Mutating a miniprotein binder against pyroglutamyl-peptidase 1

The target was pyroglutamyl-peptidase 1 from Oppiidae.

Target sequence: MGDCGEDLPTIVVTGFGLFRNYKSNPSWDCVQRLRLKGVNLIVEEIPVAYDEVDKRVALIWSRYKPFLVIHCGVSCLAKCITLETRALRHHTLYDKPDIYGRLPDGTQTAATNQLNCYQSLEPNDSFDCIESGINLKEVCDRVNQHFHNGFIPMPAVLSSNAGRYLCEYIFCSSLMENKQRTAFIHVPEVGDNCFLEDIAISLEFTIQTIVNEVLDSNKQSSNDM

Starting binder sequence: MTKEQKKKLIRAARLYRGLRDGGENPEIYQLAKDGFLSMARKYMPDNPPSFEEAEKLVKEALK

This is the structural model for those sequences.
Amino acid sequence: MGDCGEDLPTIVVTGFGLFRNYKSNPSWDCVQRLRLKGVNLIVEEIPVAYDEVDKRVALIWSRYKPFLVIHCGVSCLAKCITLETRALRHHTLYDKPDIYGRLPDGTQTAATNQLNCYQSLEPNDSFDCIESGINLKEVCDRVNQHFHNGFIPMPAVLSSNAGRYLCEYIFCSSLMENKQRTAFIHVPEVGDNCFLEDIAISLEFTIQTIVNEVLDSNKQSSNDM
Amino acid sequence: MTKEQKKKLIRAARLYRGLRDGGENPEIYQLAKDGFLSMARKYMPDNPPSFEEAEKLVKEALK
């Protein structure tokens, strides 16, 4: 832990591939551009398919044994960098089919083509959720401090409703592996009020801030003993 | 003020309006307003504008 070894912590960051009628996905576009300091960074593009998420998450955790996993996705509801705090564990409430028309239980929907943006259902406080153990409030505060000082072009907010689609599904899958080392970030769509470069700059700073927060928190846990 | 600086101010003003008009938490869109003003003061240090003055200057430059 505090050894004099030269090994850097392995961080895996993912973005999603194409779905609906998108010609590009800003989550993957920004993730593949990441430059992080003090870490061994691995980036992966994840297909928008429940079976592929299951396979990829299992491989990510078993093969890379990462110190931290951060999943990124696009949301039509996000207006800035959005840090998701929890994911729903009840897969029967995931009712949006993937790019192959399948639900998480493998059920094939015969009549649906998911080519359009689909709005999240409102959260229910009685739902069984798993929460990230990362101090996302502190991350959000540090990001917004830099935004306020003009160093990055976009602020961050916290959210407790990740939308019950592939984004929430992958978040849940990795939280079940290690909730103390898993985060999810939604980014907005590119549009008239939101440019890819602004997303990329702000996402990179946010991810670096998560890395630093988790490393600092790990040191504090060791010292409390 | 350079052409690039004007573009950045326009983008910051649009972010603020998008957050405000989209019903975001007042603390967040107030942060966006303050970020815009910080940038405007940086680019116009001799006579820093108010938000309204800077937005007007940007609109006039885009005619």
């Amino acid at each position: 832990m505090g050894d004099c070894g030269e090994d850097l912590p392995t961080i895996v960051v993912t973005g999603f591939g194409l779905f609906r009628n998108y010609k590009s996905n800003p989550s993957w576009d920004c993730v593949q551009r990441l430059r992080l300091k003090g870490v061994n960074l691995i980036v992966e593009e994840i297909p928008v398919a429940y079976d592929e998420v299951d396979k990829r998450v299992a491989l990510i955790w078993s093969r890379y044994k990462p110190f931290l996993v951060i999943h990124c996705g696009v949301s039509c509801l996000a207006k800035c960098i959005t840090l998701e705090t929890r994911a729903l564990r009840h897969h029967t409430l995931y009712d949006k089919p993937d790019i192959y028309g399948r639900l998480p239980d493998g059920t094939q929907t015969a009549a649906t083509n998911q080519l359009n943006c689909y709005q999240s259902l409102e959260p229910n406080d009685s739902f069984d959720c798993i929460e990230s153990g990362i101090n996302l409030k502190e991350v959000c505060d540090r990001v917004n401090q830099h935004f306020h000082n003009g160093f990055i072009p976009m602020p961050a907010v916290l959210s407790s409703n990740a939308g019950r689609y592939l984004c929430e599904y992958i978040f849940c899958s990795s939280l079940m592996e290690n909730k103390q080392r898993t985060a999810f970030i939604h980014v907005p769509e590119v549009g008239d009020n939101c440019f890819l470069e602004d997303i990329a700059i702000s996402l990179e700073f946010t991810i670096q801030t998560i890395v630093n927060e988790v490393l600092d928190s790990n040191k504090q846990s060791s010292n409390d003993m | 003020m350079t052409k690039e600086q004007k573009k950045k101010l326009i983008r910051a003003a649009r972010l603020y309006r998008g957050l405000r008009d989209g019903g975001e938490n007042p603390e967040i869109y107030q942060l966006a307003k303050d970020g815009f003003l910080s940038m405007a003061r940086k680019y116009m240090p001799d006579n820093p504008p108010s938000f309204e003055e800077a937005e007007k200057l940007v609109k006039e430059a885009l005619k």

All structures and binding effects described here were computed, and would need to be confirmed by experiment.

In round 1, the binder mutation Gly22His was predicted to improve binding. The starting design could not be placed reliably on the target, and His22, in the binder's first helix, formed no lasting contact, so the contacts did not explain the gain. This variant became the parent, the best design so far and the basis for further mutation.

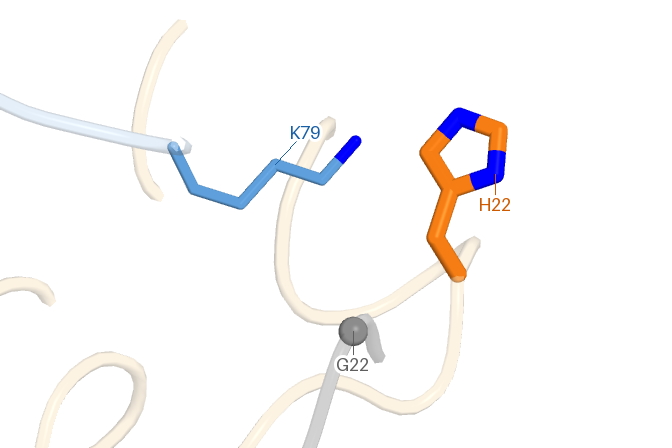
Gly22His near target Lys79, with the old side chain in gray, the new one in orange and target residues in blue. Each close-up shows one of several predicted models, with close polar atoms joined by dashes; the text follows the consensus of the predictions, so the two can differ.

Round 2 introduced Lys8Tyr, and predicted binding was weaker. In the parent, Lys8 of the first helix donated a hydrogen bond to the backbone of target Gly150. The variant had no well-defined binding mode, perhaps because a stiff ring could not reach that carbonyl as the flexible lysine had. Lys8 was retained.

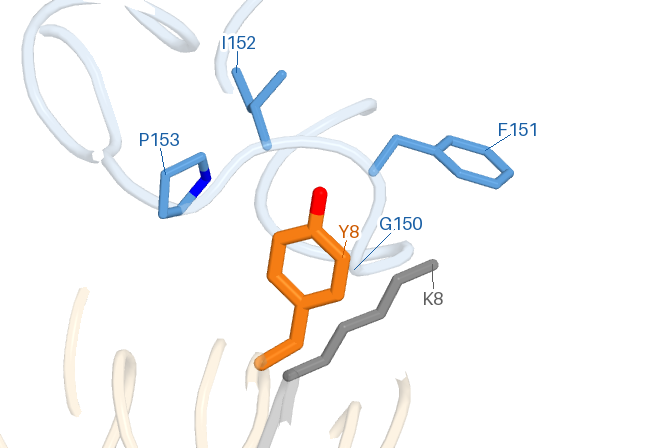
Lys8Tyr beside target Gly150, Phe151, Ile152 and Pro153.

Round 3 combined Lys3Glu, the reversion His22Gly and Gly35His, giving what was expected to be a stronger binder. Positions 3 and 22 made no persistent contact before or after. In the second helix, Gly35 had only grazed target Phe147 and His148, whereas His35 lay against Phe147 and hydrogen-bonded to its backbone.

Other contacts shifted too. Binder Arg14 gained a hydrogen bond to the backbone of target Asp192, Leu19 met target Cys80, and Leu31 exchanged target Pro155 for Phe147. Binder Ser38 lost its hydrogen bond to the His148 backbone, and Met39 left target Gly150. His35 was a plausible source of the gain, but it was not tested alone. All three mutations were carried forward.

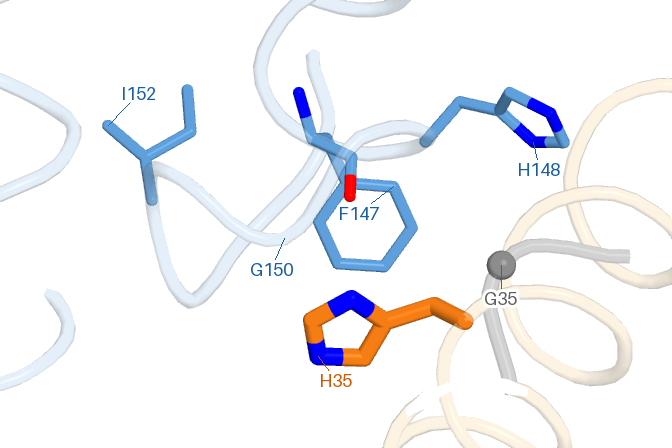
Gly35His with target Phe147, His148, Gly150 and Ile152.

In round 4, Glu24Met was expected to enhance affinity. Glu24, in the loop after the binder's first helix, had only brushed target Val157. Met24 rested against both this strand residue and target Lys79. Its flexible, nonpolar side chain probably suited the valine and the hydrocarbon stem of the lysine better than a carboxylate, which is costly to remove from water. Met24 joined the parent.

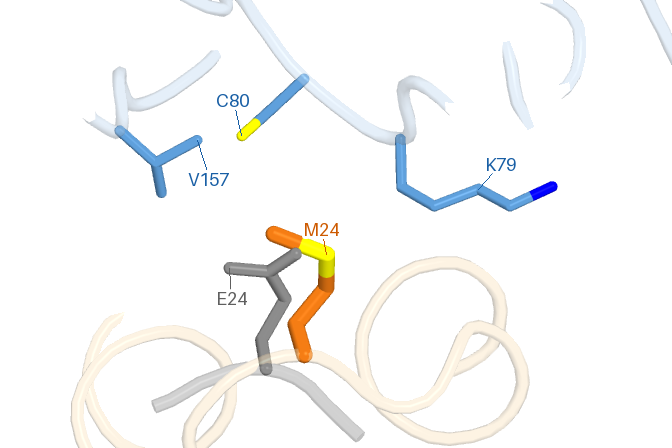
Glu24Met with target Lys79, Cys80 and Val157.

The round 5 variant, carrying Met24Glu, His35Phe and Ser50Thr, was predicted to bind much more weakly and could not be positioned with confidence. It undid the previous substitution and removed the ring nitrogens that let His35 hydrogen-bond to target Phe147. Ser50, in a binder loop, had made no regular contact. The changes at 24 and 35 were the likelier causes, though their shares could not be separated. The parent was kept.

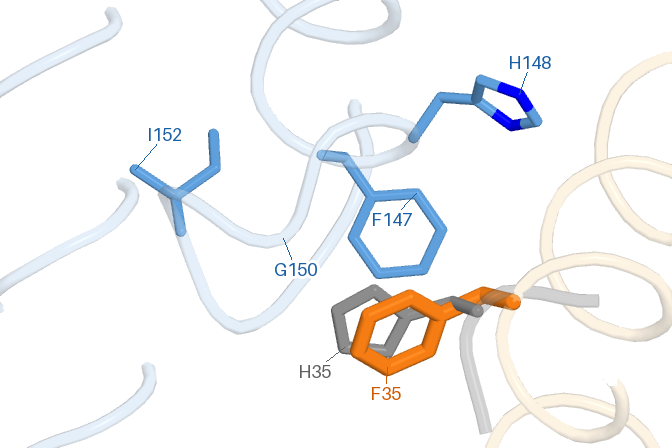
His35Phe with target Phe147, His148, Gly150 and Ile152.

Round 6 brought together Leu19Glu, Leu31Asn and His35Glu, which were predicted to impair binding severely. In the parent, Leu19 lay against target Lys79 and Cys80, Leu31 against target Asn144, Phe147 and His148, and His35 against Phe147. No dependable complex emerged for the variant. Polar and charged groups probably served these close-fitting surfaces poorly, and an ionized glutamate cannot donate a hydrogen bond to a backbone carbonyl. None of the three was adopted.

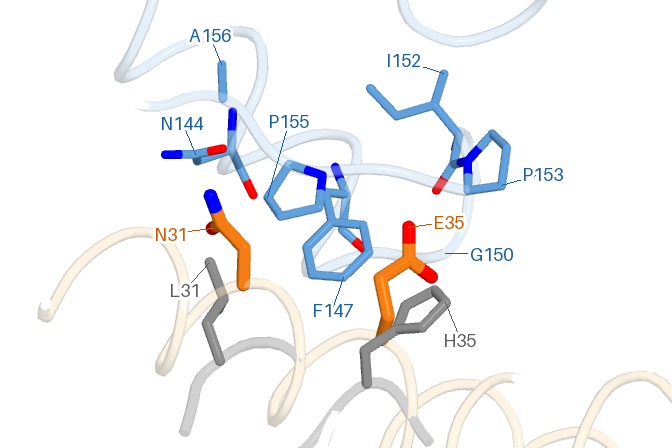
Leu31Asn and His35Glu, overlaid on the parent's pose, near target Asn144, Phe147, Gly150, Ile152 and Pro155.

With Arg11Met, Arg14Lys and Leu15Gln in round 7, predicted binding was far weaker. All three positions belonged to the first helix. Arg11 had formed a salt bridge with target Asp198 and leaned on target Phe195. Arg14 had hydrogen-bonded to the Asp192 backbone and touched Asn193, while Leu15 had covered target Phe147 and Met154. The variant adopted a different pose, in which Met11 and Lys14 had no stable partners and Gln15 hydrogen-bonded to Asp198. That bond apparently could not replace the lost charge pairing and hydrophobic contact, and the variant was discarded.

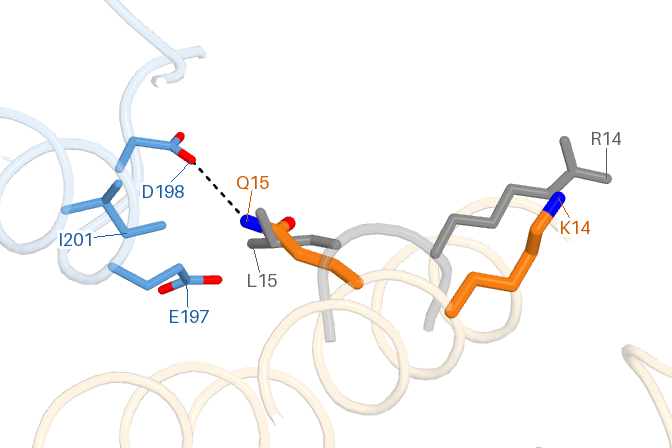
Leu15Gln and Arg14Lys, with the parent overlaid on the variant's pose, near target Glu197, Asp198 and Ile201.

Round 8 tested His35Tyr alone, and it was expected to reduce affinity sharply. Tyr35 still lay against target Phe147 and also reached Gly150, but the backbone hydrogen bond was gone. Tyrosine can donate such a bond, yet its hydroxyl sits farther from the main chain than histidine's nitrogens and may have overshot the acceptor. His35 stayed.

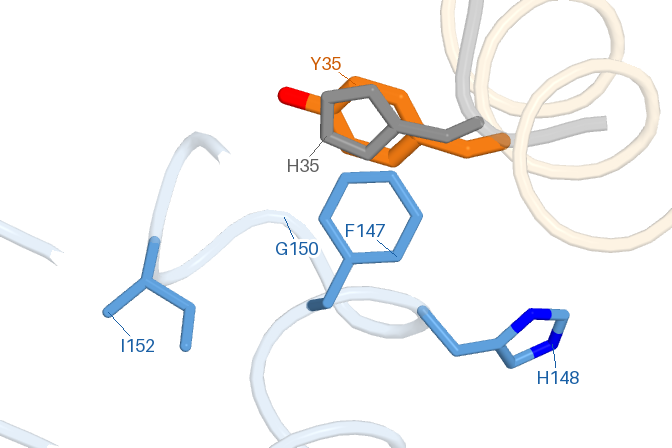
His35Tyr with target Phe147, His148, Gly150 and Ile152.

In round 9, Arg11Tyr and Leu19Trp produced what was expected to be a much weaker binder, with no reliable placement on the target. Tyrosine could not reproduce the salt bridge from Arg11 to target Asp198, and tryptophan may have been too bulky for the space Leu19 occupied beside target Lys79 and Cys80. Either mutation or both could have been responsible, and neither was kept.

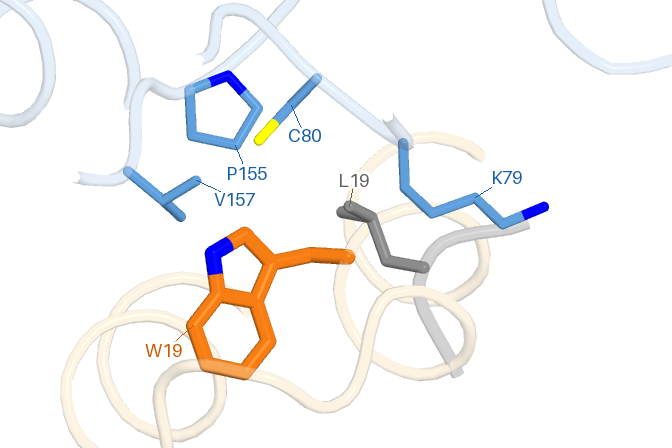
Leu19Trp with target Lys79, Cys80, Pro155 and Val157.

Round 10 paired Ser38Asn with Met39Leu, and the variant was predicted to bind more tightly. Neither of these second-helix positions had consistently touched the target in the parent. Asn38 now made slight contact with target His148, while Leu39 remained unengaged. So small a difference did not clearly explain the gain or assign it to either mutation. Both entered the parent.

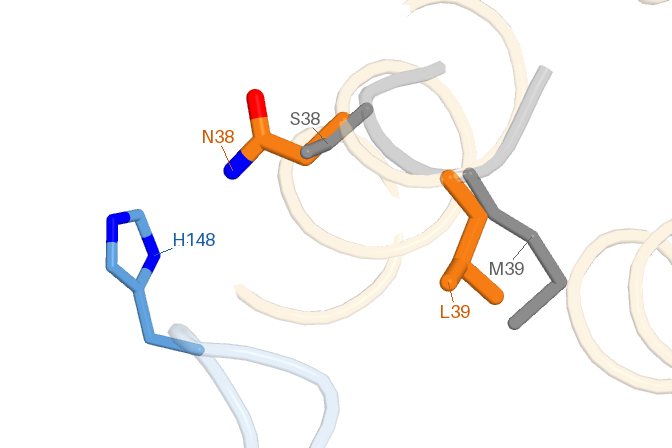
Ser38Asn and Met39Leu near target His148.

In round 11, Phe51Tyr was predicted to improve binding. Position 51, in the binder's third helix, had no lasting contact with the target as either residue. Any benefit was presumably indirect, perhaps through the arrangement of the binder's own helices. Tyr51 was carried forward.

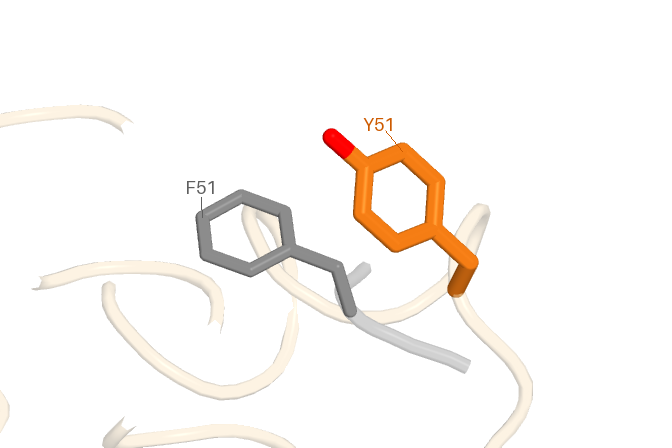
Phe51Tyr, with the parent overlaid on the variant's pose and no target residue close enough to be drawn.

Round 12 examined His35Phe by itself, and predicted binding was weaker. Like tyrosine, phenylalanine contacted target Phe147 and Gly150 without the backbone hydrogen bond. Binder Leu15 gained contact with target Pro155, but Ala32 lost Phe147, and Asn38 lost a hydrogen bond that it made to the target His148 backbone in this parent. Together with round 8, this suggested that an aromatic ring was not enough at position 35 without a well-placed donor. Histidine was retained.

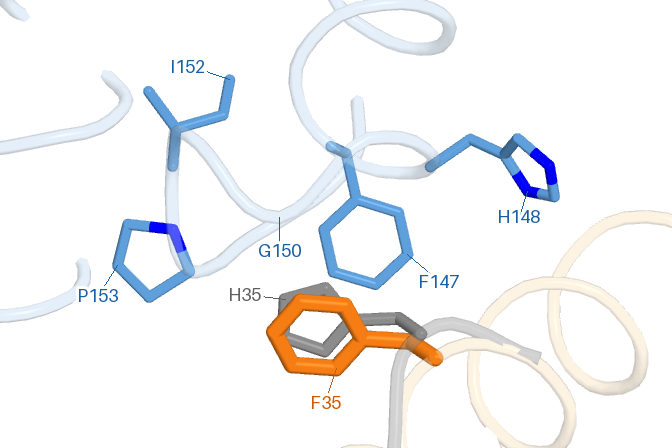
His35Phe with target Phe147, His148, Gly150, Ile152 and Pro153.

Leu31Pro, in round 13, was predicted to impair binding greatly. Leu31 had fitted against Asn144, Phe147 and His148 on a target helix, and the variant had no clear binding mode. Proline lacks both leucine's reach and a backbone NH, so it probably gave up this contact while distorting the binder's second helix. It was rejected.

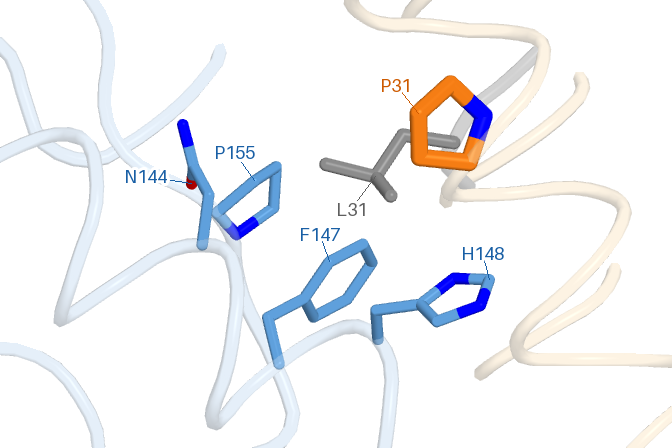
Leu31Pro with target Asn144, Phe147, His148 and Pro155.

Round 14 tried Leu31Phe, which was expected to reduce affinity substantially. Again the binder could not be placed reliably. Phenylalanine is hydrophobic and compatible with a helix, so the likelier problem was fitting its broad, flat ring against target Asn144, Phe147 and His148. The site appeared to favor leucine's particular shape, and Leu31 remained.

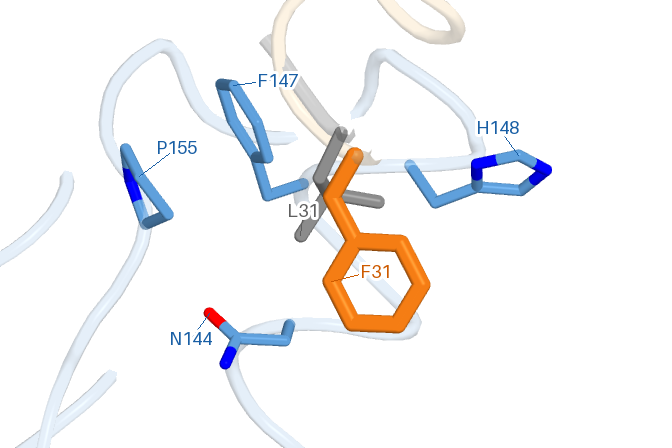
Leu31Phe with target Asn144, Phe147, His148 and Pro155.

In round 15, Arg14Ala, Arg17Leu and Asp34Gln gave a variant predicted to bind far more weakly. In the parent's first helix, Arg14 hydrogen-bonded to the backbone of target Asp192 and lay against Phe195, while Arg17 hydrogen-bonded to target Asn193. Ala14 merely rested against Asn193, and Leu17 had no stable partner. In the second helix, Gln34 sat more fully against target His148 than Asp34 had, and binder Leu15 gained target Pro155. These additions apparently did not offset the loss of the arginines' long, polar side chains from the target loop. The parent was unchanged.

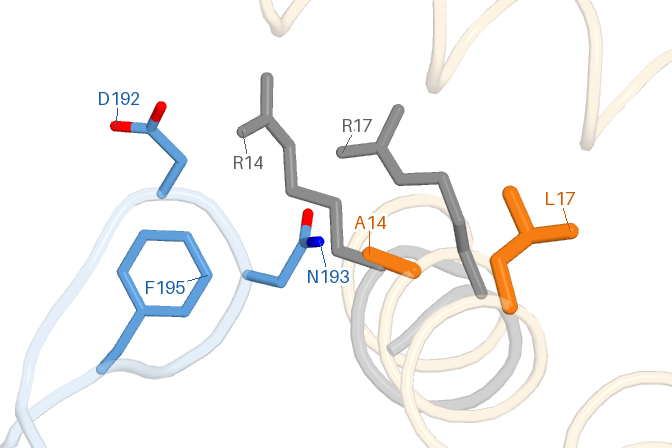
Arg14Ala and Arg17Leu with target Asp192, Asn193 and Phe195.

With Gly22Ile in round 16, the design was expected to be a much weaker binder. Gly22 had only skimmed target Lys79, and the variant had no well-defined pose. Because histidine had been accepted here in an earlier parent, size alone was an unconvincing explanation. Isoleucine's branching next to the backbone may instead have strained the end of the first helix. Gly22 was kept.

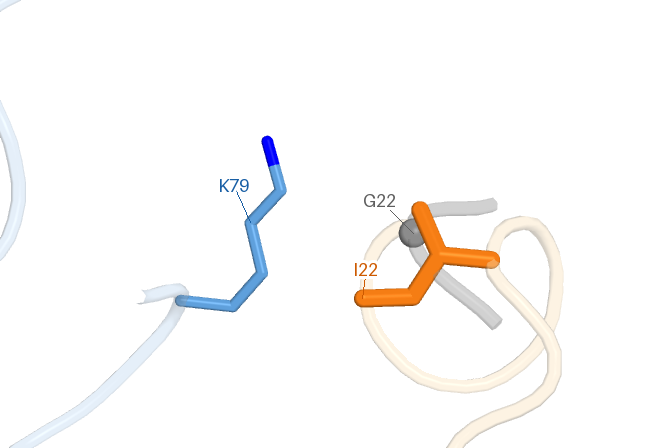
Gly22Ile near target Lys79.

The best design overall was therefore the round 11 variant, carrying Lys3Glu, Glu24Met, Gly35His, Ser38Asn, Met39Leu and Phe51Tyr. It had a confidently modelled interface and was predicted to bind far more tightly than the starting design.

Final binder sequence: MTEEQKKKLIRAARLYRGLRDGGMNPEIYQLAKDHFLNLARKYMPDNPPSYEEAEKLVKEALK

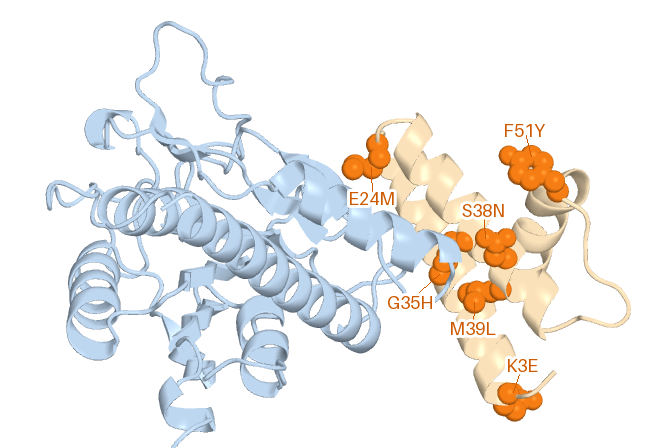
The final complex, with the target in pale blue, the binder in pale orange and side chains that differ from the start as orange spheres.

Against this target, the predictions favored a close fit around Phe147, supplied by binder Leu15, Leu31, Ala32 and His35, with Leu15 also covering target Met154. Histidine at 35 combined a ring with a hydrogen bond to the Phe147 backbone, and Asn38 added a bond to the backbone of target His148. A second patch favored aliphatic or flexible nonpolar side chains, with binder Leu19 against target Lys79 and Cys80, Met24 against Lys79 and Val157, and Ile28 against Val157. Binder Arg11, Arg14 and Arg17 provided the long, polar side chains that engaged target Asp198, Asp192 and Asn193, respectively. Away from the interface, tyrosine was preferred to phenylalanine at 51.

The predictions disfavored phenylalanine or tyrosine at binder position 35, proline or phenylalanine at 31, glutamate at 24, tyrosine at 8 and isoleucine at 22. They also argued against replacing the three arginines or making Leu15, Leu19 and Leu31 polar, although those mutations were tested only in combinations.